Nanobody design against a Jeotgalicoccus DUF2922 domain-containing protein

Target sequence: MEEKLVMVFITNQEKRYTLTINNPKEGLTAAEVEAEAARLIAENVLRPSQGIPVSLYSAKIVNTSTEVLK

Starting nanobody, numbered sequentially along the chain: QVQLVESGGGLVQAGGSLTLSCVASGRTSSIRAMGWFRQAPGKEREFVAAISLSDGDTNYADSVKGRFTISRDDAKNTVYLQMNSLKPEETAVYYCAAIPLLQRVRREENYKYWGQGTQVTVSS

The two are predicted to dock like this:
């Protein structure tokens, strides 16, 4: 099963920027994700064309599985 | 932006012990986990051990569990690998590596920063 952490930020240009993290840490809590978002913003390392992220809008874990039927 | 320097490699007899060190410098506050990989001649690089810097959780490859211990000294930005009961097949270049995101530590592709490696030779 493949897991992705999908984080959507609001930028200083009032646009949305989506960061997808492959193979996220097992058992992530909402609190851990909020803290990680704040740290990423504070470290000022994200430079998307949509502008500089300033807050976290949403976050989700996406799980993908494939069932072979033939 | 992050530099990793390994030390402590060398020659040791089978059954012996060795401690590897990895010092991180640069933007070390961005590091979420540090780990060790090794590559023997003619083989693919493999996971050995890792420690999460956020909660101290440790992970070990099955082949080293019980013999190797990973630890950290936050004040020195240093991670240690204590290797006990070494076997000749553990002769390899040992690499320190670091992950800047909250990601699984066993996946080599998650590690962005890598040291240059330190040679460990275990003689029979």
């Amino acid at each position: 099963m493949e897991e992705k952490l999908v984080m959507v930020f609001i930028t200083n240009q009032e646009k949305r920027y989506t960061l997808t993290i492959n193979n996220p840490k097992e058992g992530l809590t909402a609190a851990e994700v909020e803290a990680e978002a704040a740290r990423l913003i504070a470290e000022n390392v994200l430079r998307p064309s949509q502008g500089i992220p300033v807050s976290l809008y949403s976050a989700k874990i996406v799980n993908t599985s494939t069932e072979v039927l033939k | 932006q992050v530099q990793l320097v390994e030390s402590g490699g060398g020659l040791v007899q089978a059954g012996g012990s060795l401690t590897l060190s990895c010092v991180a410098s640069g933007r070390t506050s961005s590091i979420r986990a540090m780990g060790w990989f090794r590559q023997a001649p003619g083989k693919e690089r493999e996971f050995v051990a890792a420690i999460s810097l956020s909660d101290g959780d440790t992970n070990y490859a099955d082949s080293v569990k019980g013999r190797f211990t990973i630890s950290r000294d936050d004040a020195k930005n240093t991670v240690y690998l204590q290797m006990n009961s070494l076997k000749p097949e553990e002769t390899a270049v040992y690499y320190c590596a670091a992950i800047p995101l909250l990601q699984r530590v066993r996946r080599e592709e998650n590690y962005k920063y890598w040291g240059q490696g330190t040679q460990v030779t275990v003689s029979s």

All structures here, and every gain, loss or tie, are computed estimates rather than measurements.

Trial 1. Relative to the starting design, p.Gln103Phe is predicted to weaken the interaction. In CDR3, Gln103 lies against target Ile21 and Asn23 and hydrogen-bonds to the backbone of Asn22. Phenylalanine is bulkier and cannot make that bond, which may be why the variant has no reliable placement on the target.

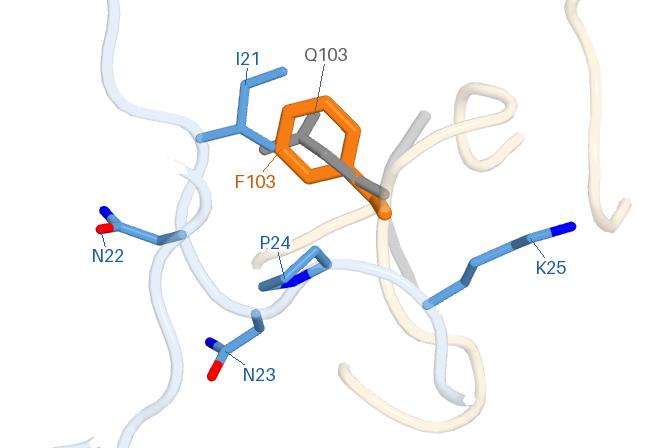
p.Gln103Phe beside target Ile21, Asn22 and Asn23, with the old side chain gray, the new one orange and target residues blue. Dashes in these pictures mark polar contacts in a single prediction; the description keeps to bonds found in a majority of the models.

Trial 2. Introduced into this binder, p.Gln103Asn is a predicted setback for binding. Asparagine keeps the amide but is one carbon shorter, and the binding mode is again uncertain. Reaching the backbone of target Asn22 plausibly takes the full length of glutamine.

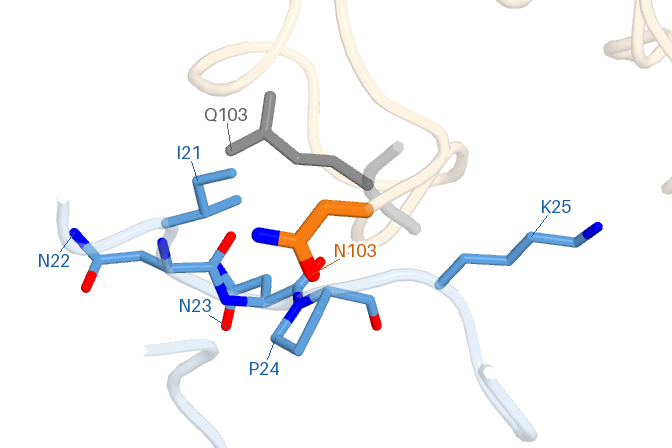
p.Gln103Asn, laid onto the earlier pose, near target Ile21, Asn22 and Asn23.

Trial 3. In simulations, the p.Leu102Met + p.Gln103Arg variant is predicted to bind less favorably than the working design, still the starting nanobody. CDR3 Leu102 pairs backbone to backbone with target Lys25 and contacts Leu28 and Glu36. Methionine is more flexible, and arginine puts a longer, charged group in place of the neighboring amide. The complex is poorly defined, and the two effects cannot be separated.

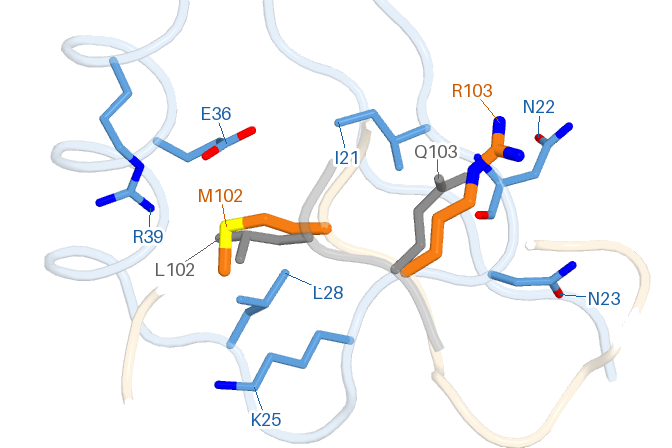
p.Leu102Met + p.Gln103Arg with target Ile21, Asn23, Lys25, Leu28 and Glu36.

Trial 4. p.Glu109Ser leaves the predicted interaction about as strong as before. Both glutamate and serine at this CDR3 position only graze target Asn23, so the charge seems to matter little. Elsewhere, an approach between the like charges of binder Asp55 and target Glu32 disappears, without evident benefit. Glu109 stays.

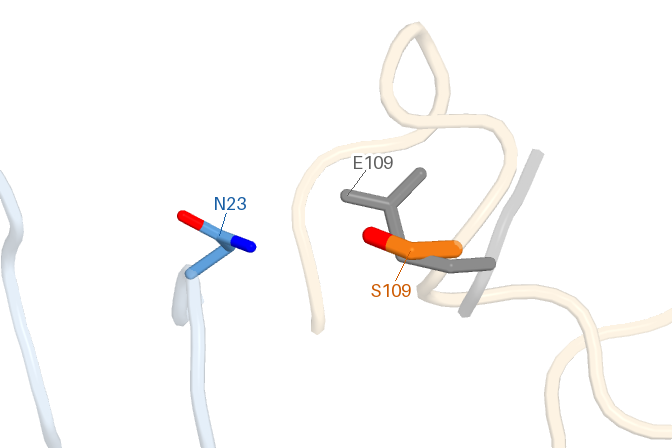
p.Glu109Ser next to target Asn23.

Trial 5. The pair p.Arg27His + p.Arg32Leu is a setback for modelled binding. In CDR1, Arg27 hydrogen-bonds to the backbone of target Glu43, while Arg32 forms a salt bridge with Glu36 and rests against Arg39 despite their shared charge. Histidine has less reach and leucine cannot form a salt bridge. Either could explain why the variant finds no dependable pose.

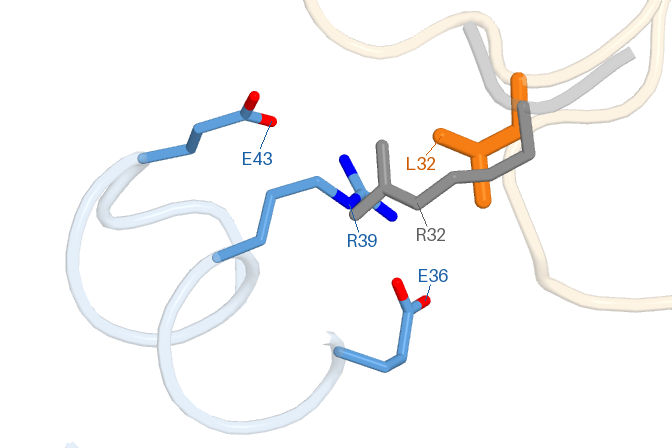
p.Arg32Leu facing target Glu36, Arg39 and Glu43.

Trial 6. The p.Leu101Phe variant is computed to bind about as favorably as the working design. CDR3 Leu101 contacts target Ile21, and the larger ring reaches Leu40 as well. Binder Asp55 again loses its proximity to target Glu32. This hydrophobic patch appears to accept extra bulk without rewarding it, and Leu101 is retained.

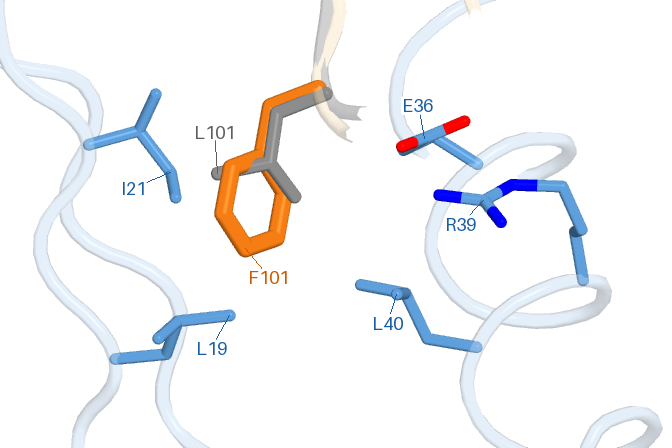
p.Leu101Phe among target Leu19, Ile21 and Leu40.

Trial 7. Relative to the working design, p.Ser52Arg strengthens the predicted interaction. CDR2 Ser52 has no consistent target contact, whereas arginine lies against target Lys25. Binder Asp55 loses both its salt bridge with Lys25 and its unfavorable approach to target Glu32. The added packing may outweigh the two positive charges being close, though the contacts do not fully explain the gain. Arg52 joins the working design.

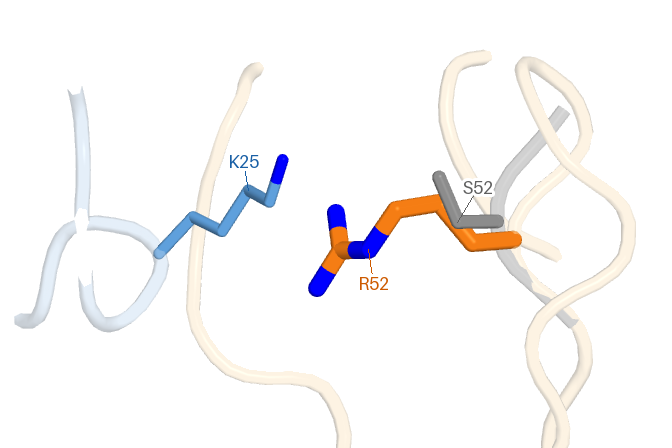
p.Ser52Arg beside target Lys25.

Trial 8. Introduced together, p.Arg32Trp + p.Arg52Glu are a large setback for predicted binding. Tryptophan cannot replace the salt bridge from binder Arg32 to target Glu36. Glutamate at 52 would complement target Lys25 in charge, but is shorter than the arginine lying against it. No trustworthy pose emerges, and neither substitution can be blamed alone.

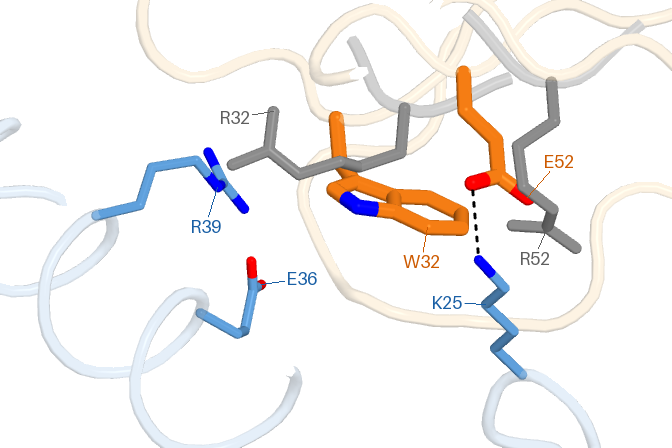
p.Arg32Trp + p.Arg52Glu with target Lys25, Glu36 and Arg39.

Trial 9. In simulations, the p.Arg107Gly variant is predicted to bind far less favorably than the working design. CDR3 Arg107 sits against target Asn23 and hydrogen-bonds to it. Glycine removes the side chain and may also loosen the loop, and the nanobody can no longer be placed with confidence.

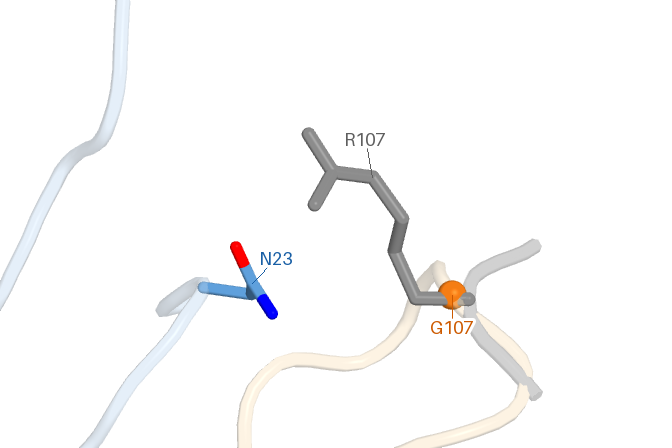
p.Arg107Gly, laid onto the earlier pose, near target Asn23.

Trial 10. p.Arg52Lys makes the predicted interaction much weaker. Lysine keeps the positive charge, yet the binding mode becomes uncertain. The contact with target Lys25 may depend on arginine's flat guanidinium group, whose spread-out charge could suit a positive neighbor better than a compact amine does.

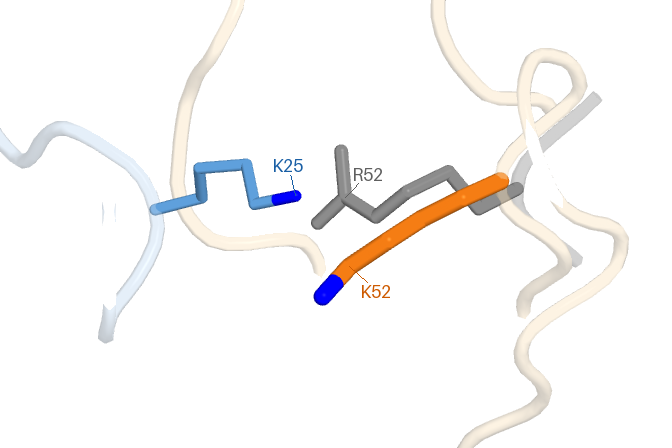
p.Arg52Lys next to target Lys25.

Trial 11. In this binder, p.Gln103Asp is a major setback for computed binding. Aspartate is shorter than glutamine and has no side-chain donor to offer a backbone carbonyl, such as that of target Asn22. It would also bring a charge near hydrophobic Ile21. The model settles on no clear pose.

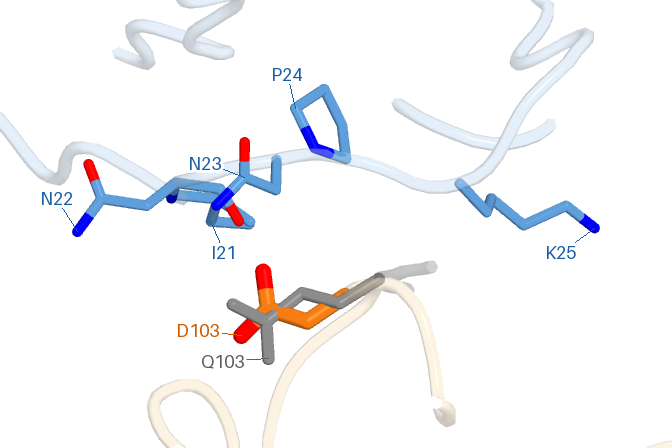
p.Gln103Asp near target Ile21, Asn22 and Asn23.

Trial 12. The p.Ser30Gln variant is predicted to bind more favorably than the working design. CDR1 Ser30 only brushes target Arg39 and Glu43, while the longer glutamine reaches Val45. Binder Arg52 also stops making its like-charge approach to target Lys25, while still touching that residue. Either change may contribute, and Gln30 is carried forward.

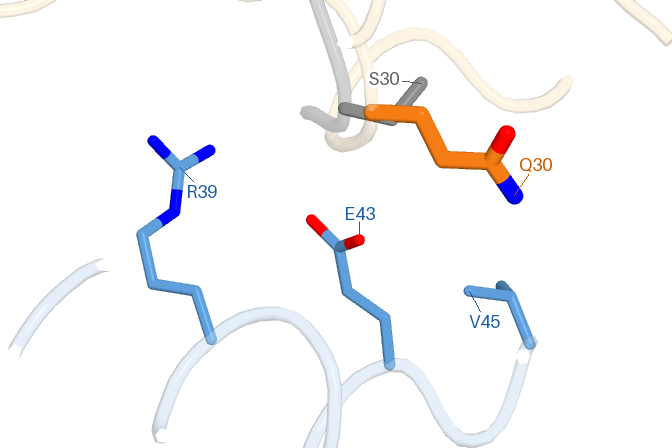
p.Ser30Gln with target Arg39, Glu43 and Val45.

Trial 13. Relative to the working design, p.Ile31Leu + p.Asn110Asp greatly weakens the predicted interaction. CDR1 Ile31 has only a glancing contact with target Arg39, and CDR3 Asn110 hydrogen-bonds to target Asn23. Aspartate trades a donor for a negative charge, while leucine could alter the shape of CDR1. The pose is unresolved, and neither substitution is tested alone.

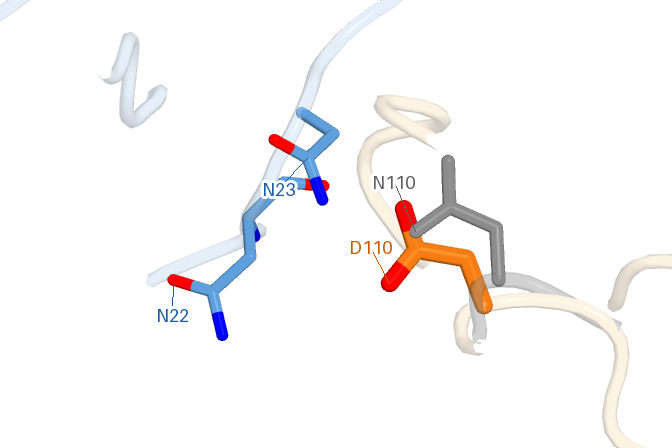
p.Asn110Asp, laid onto the earlier pose, near target Asn22 and Asn23.

Trial 14. p.Arg104Gln is a roughly neutral change for predicted binding. CDR3 Arg104 forms salt bridges with target Glu3 and Glu26 and a hydrogen bond to the Pro24 backbone. Glutamine loses all of these, and binder Arg107 and Asn110 lose their hydrogen bonds to target Asn23. However, position 104 keeps its backbone pairing with Asn23 and its packing against Asn23 and Glu26, which suggests that these matter more than its charge. Arg104 stays.

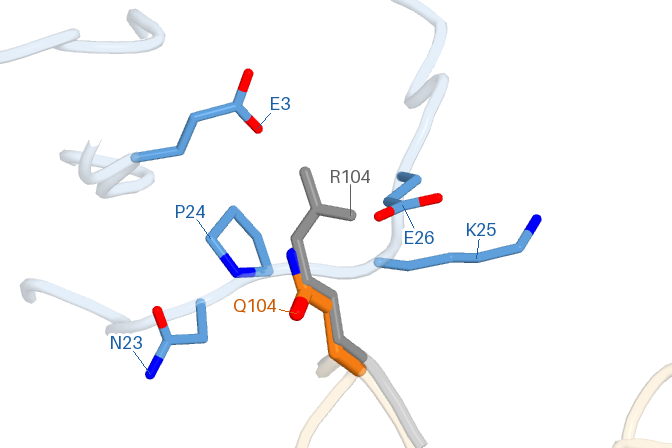
p.Arg104Gln among target Glu3, Asn23, Pro24 and Glu26.

Trial 15. In simulations, the p.Ser29Asp variant is predicted to bind about as favorably as the working design. The backbone of CDR1 Ser29 hydrogen-bonds to target Arg39. Aspartate loses that bond and sits near the like charge of Glu43. Both changes look unfavorable, so the contacts do not explain the tie. Ser29 is kept.

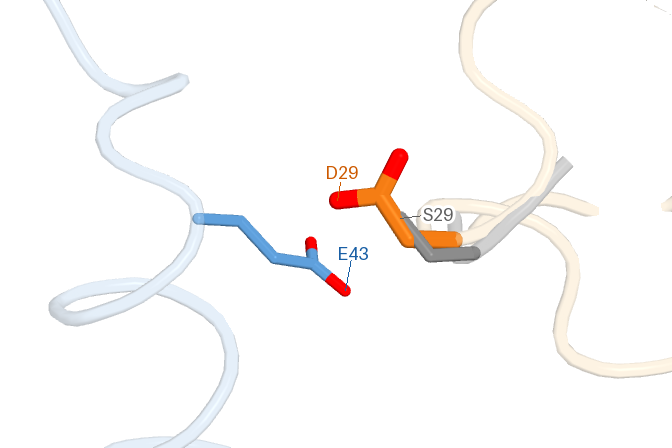
p.Ser29Asp beside target Glu43.

Trial 16. With Gln30 now present, p.Arg52Lys makes the predicted interaction far weaker. Arg52 lies against target Lys25, whereas the lysine variant again lacks a well-defined pose. The same result in two backgrounds suggests that positive charge alone is not enough here.

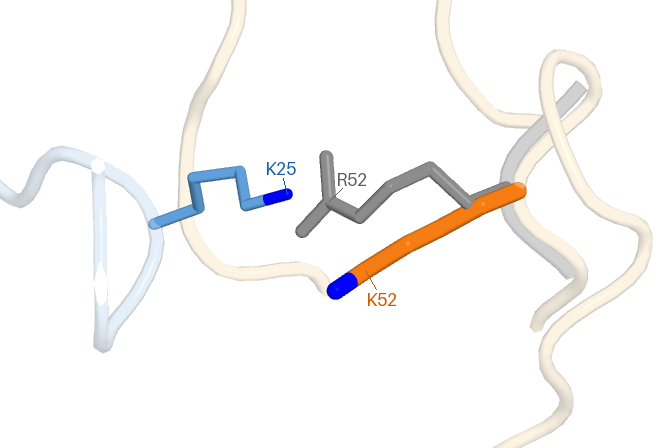
p.Arg52Lys near target Lys25 in the design carrying Gln30.

Trial 17. Introduced into CDR3, p.Pro100Ile + p.Leu102Ile is a predicted improvement for binding. Neither proline nor isoleucine at 100 contacts the target consistently. Leu102 in the working design pairs with the backbone of target Lys25 and touches Glu36. Ile102 keeps both contacts, adds packing against Lys25 and Leu28, and gains a backbone hydrogen bond to Glu36. Its branching may favor an extended backbone, but removing the proline could also let the loop adjust, so the credit belongs to the pair. Both are carried forward.

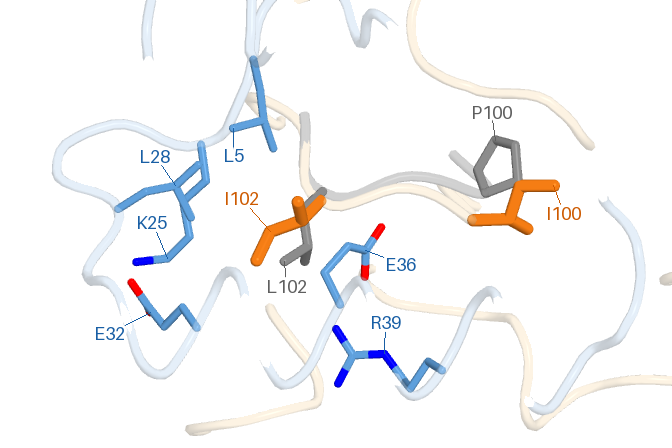
p.Pro100Ile + p.Leu102Ile with target Lys25, Leu28 and Glu36.

Trial 18. The p.Gln103Leu variant is computed to bind far less favorably than the working design. Leucine might suit target Ile21, but it cannot replace the side-chain hydrogen bond to Asn22, and its placement is uncertain. Together with the earlier variants at 103, this points to a need for both glutamine's amide and its length.

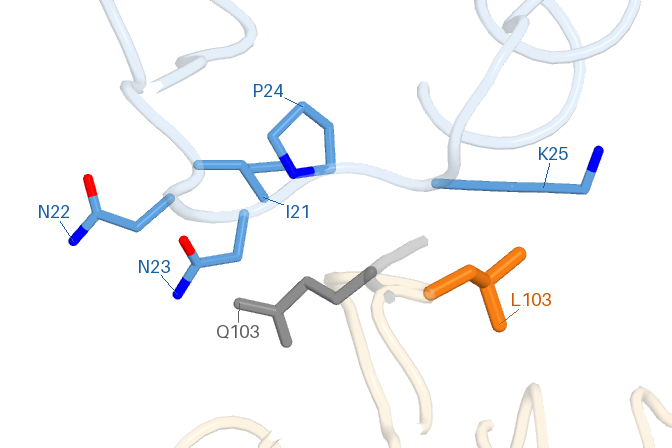
p.Gln103Leu, laid onto the earlier pose, near target Ile21, Asn22 and Asn23.

Trial 19. Relative to the working design, p.Leu101Pro weakens the predicted interaction. Proline still contacts target Ile21, but the backbone hydrogen bond from binder Ile102 to target Glu36 is lost, as is the bond from binder Arg104 to the target Pro24 backbone. The rigid ring probably shifts the neighboring stretch of CDR3. Leu101 stays.

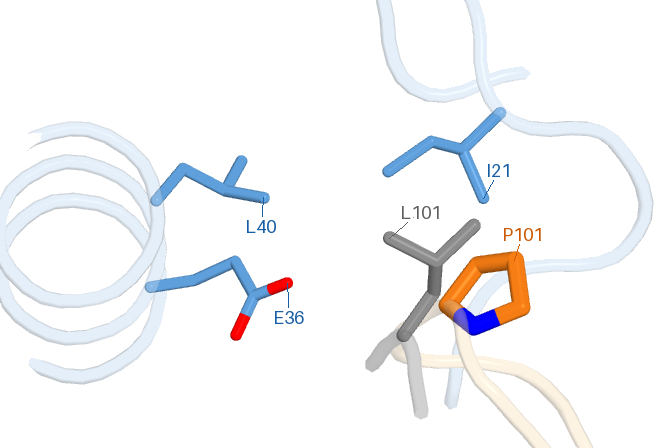
p.Leu101Pro with target Ile21, Glu36 and Leu40.

The best design is that of trial 17, carrying p.Ser30Gln + p.Ser52Arg + p.Pro100Ile + p.Leu102Ile. It is predicted to bind far better than the starting nanobody, with a confidently modelled interface. In this model, binder Gln30 lies against target Glu43, and binder Arg32 forms salt bridges with both Glu36 and Glu43.

Final sequence: QVQLVESGGGLVQAGGSLTLSCVASGRTSQIRAMGWFRQAPGKEREFVAAIRLSDGDTNYADSVKGRFTISRDDAKNTVYLQMNSLKPEETAVYYCAAIILIQRVRREENYKYWGQGTQVTVSS

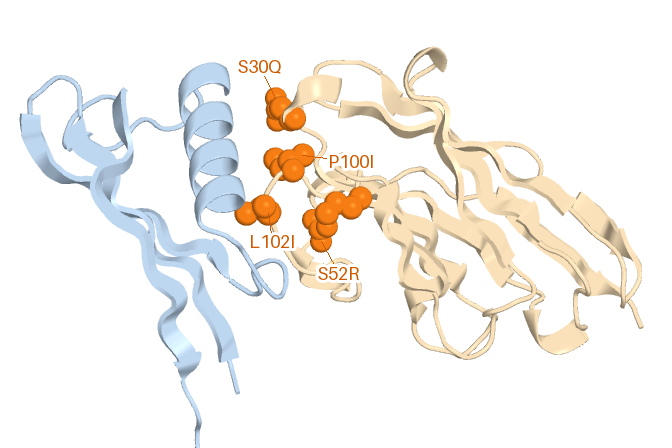
The whole final complex, with the target pale blue, the binder pale orange and side chains that differ from the start as orange spheres.

The predictions favor a binder whose CDR3 follows the target from Ile21 to Glu26, with positions 102 and 104 pairing backbone to backbone with Lys25 and Asn23. Within that loop they favor leucine or phenylalanine at 101 against target Ile21, glutamine at 103 for the Asn22 backbone, and arginine at 107 against Asn23. Isoleucine at 102, against target Leu28 and Glu36, is favored together with isoleucine at 100. Position 104 accepts arginine or glutamine.

Outside CDR3, they favor arginine at 52 against target Lys25 and glutamine at 30 near Glu43. Binder Arg32, facing the acidic residues of the target helix, and Asn110, bonded to target Asn23, look worth keeping, though each is replaced only alongside another substitution. The predictions argue against replacing Gln103, and against lysine at 52, proline at 101 and glycine at 107.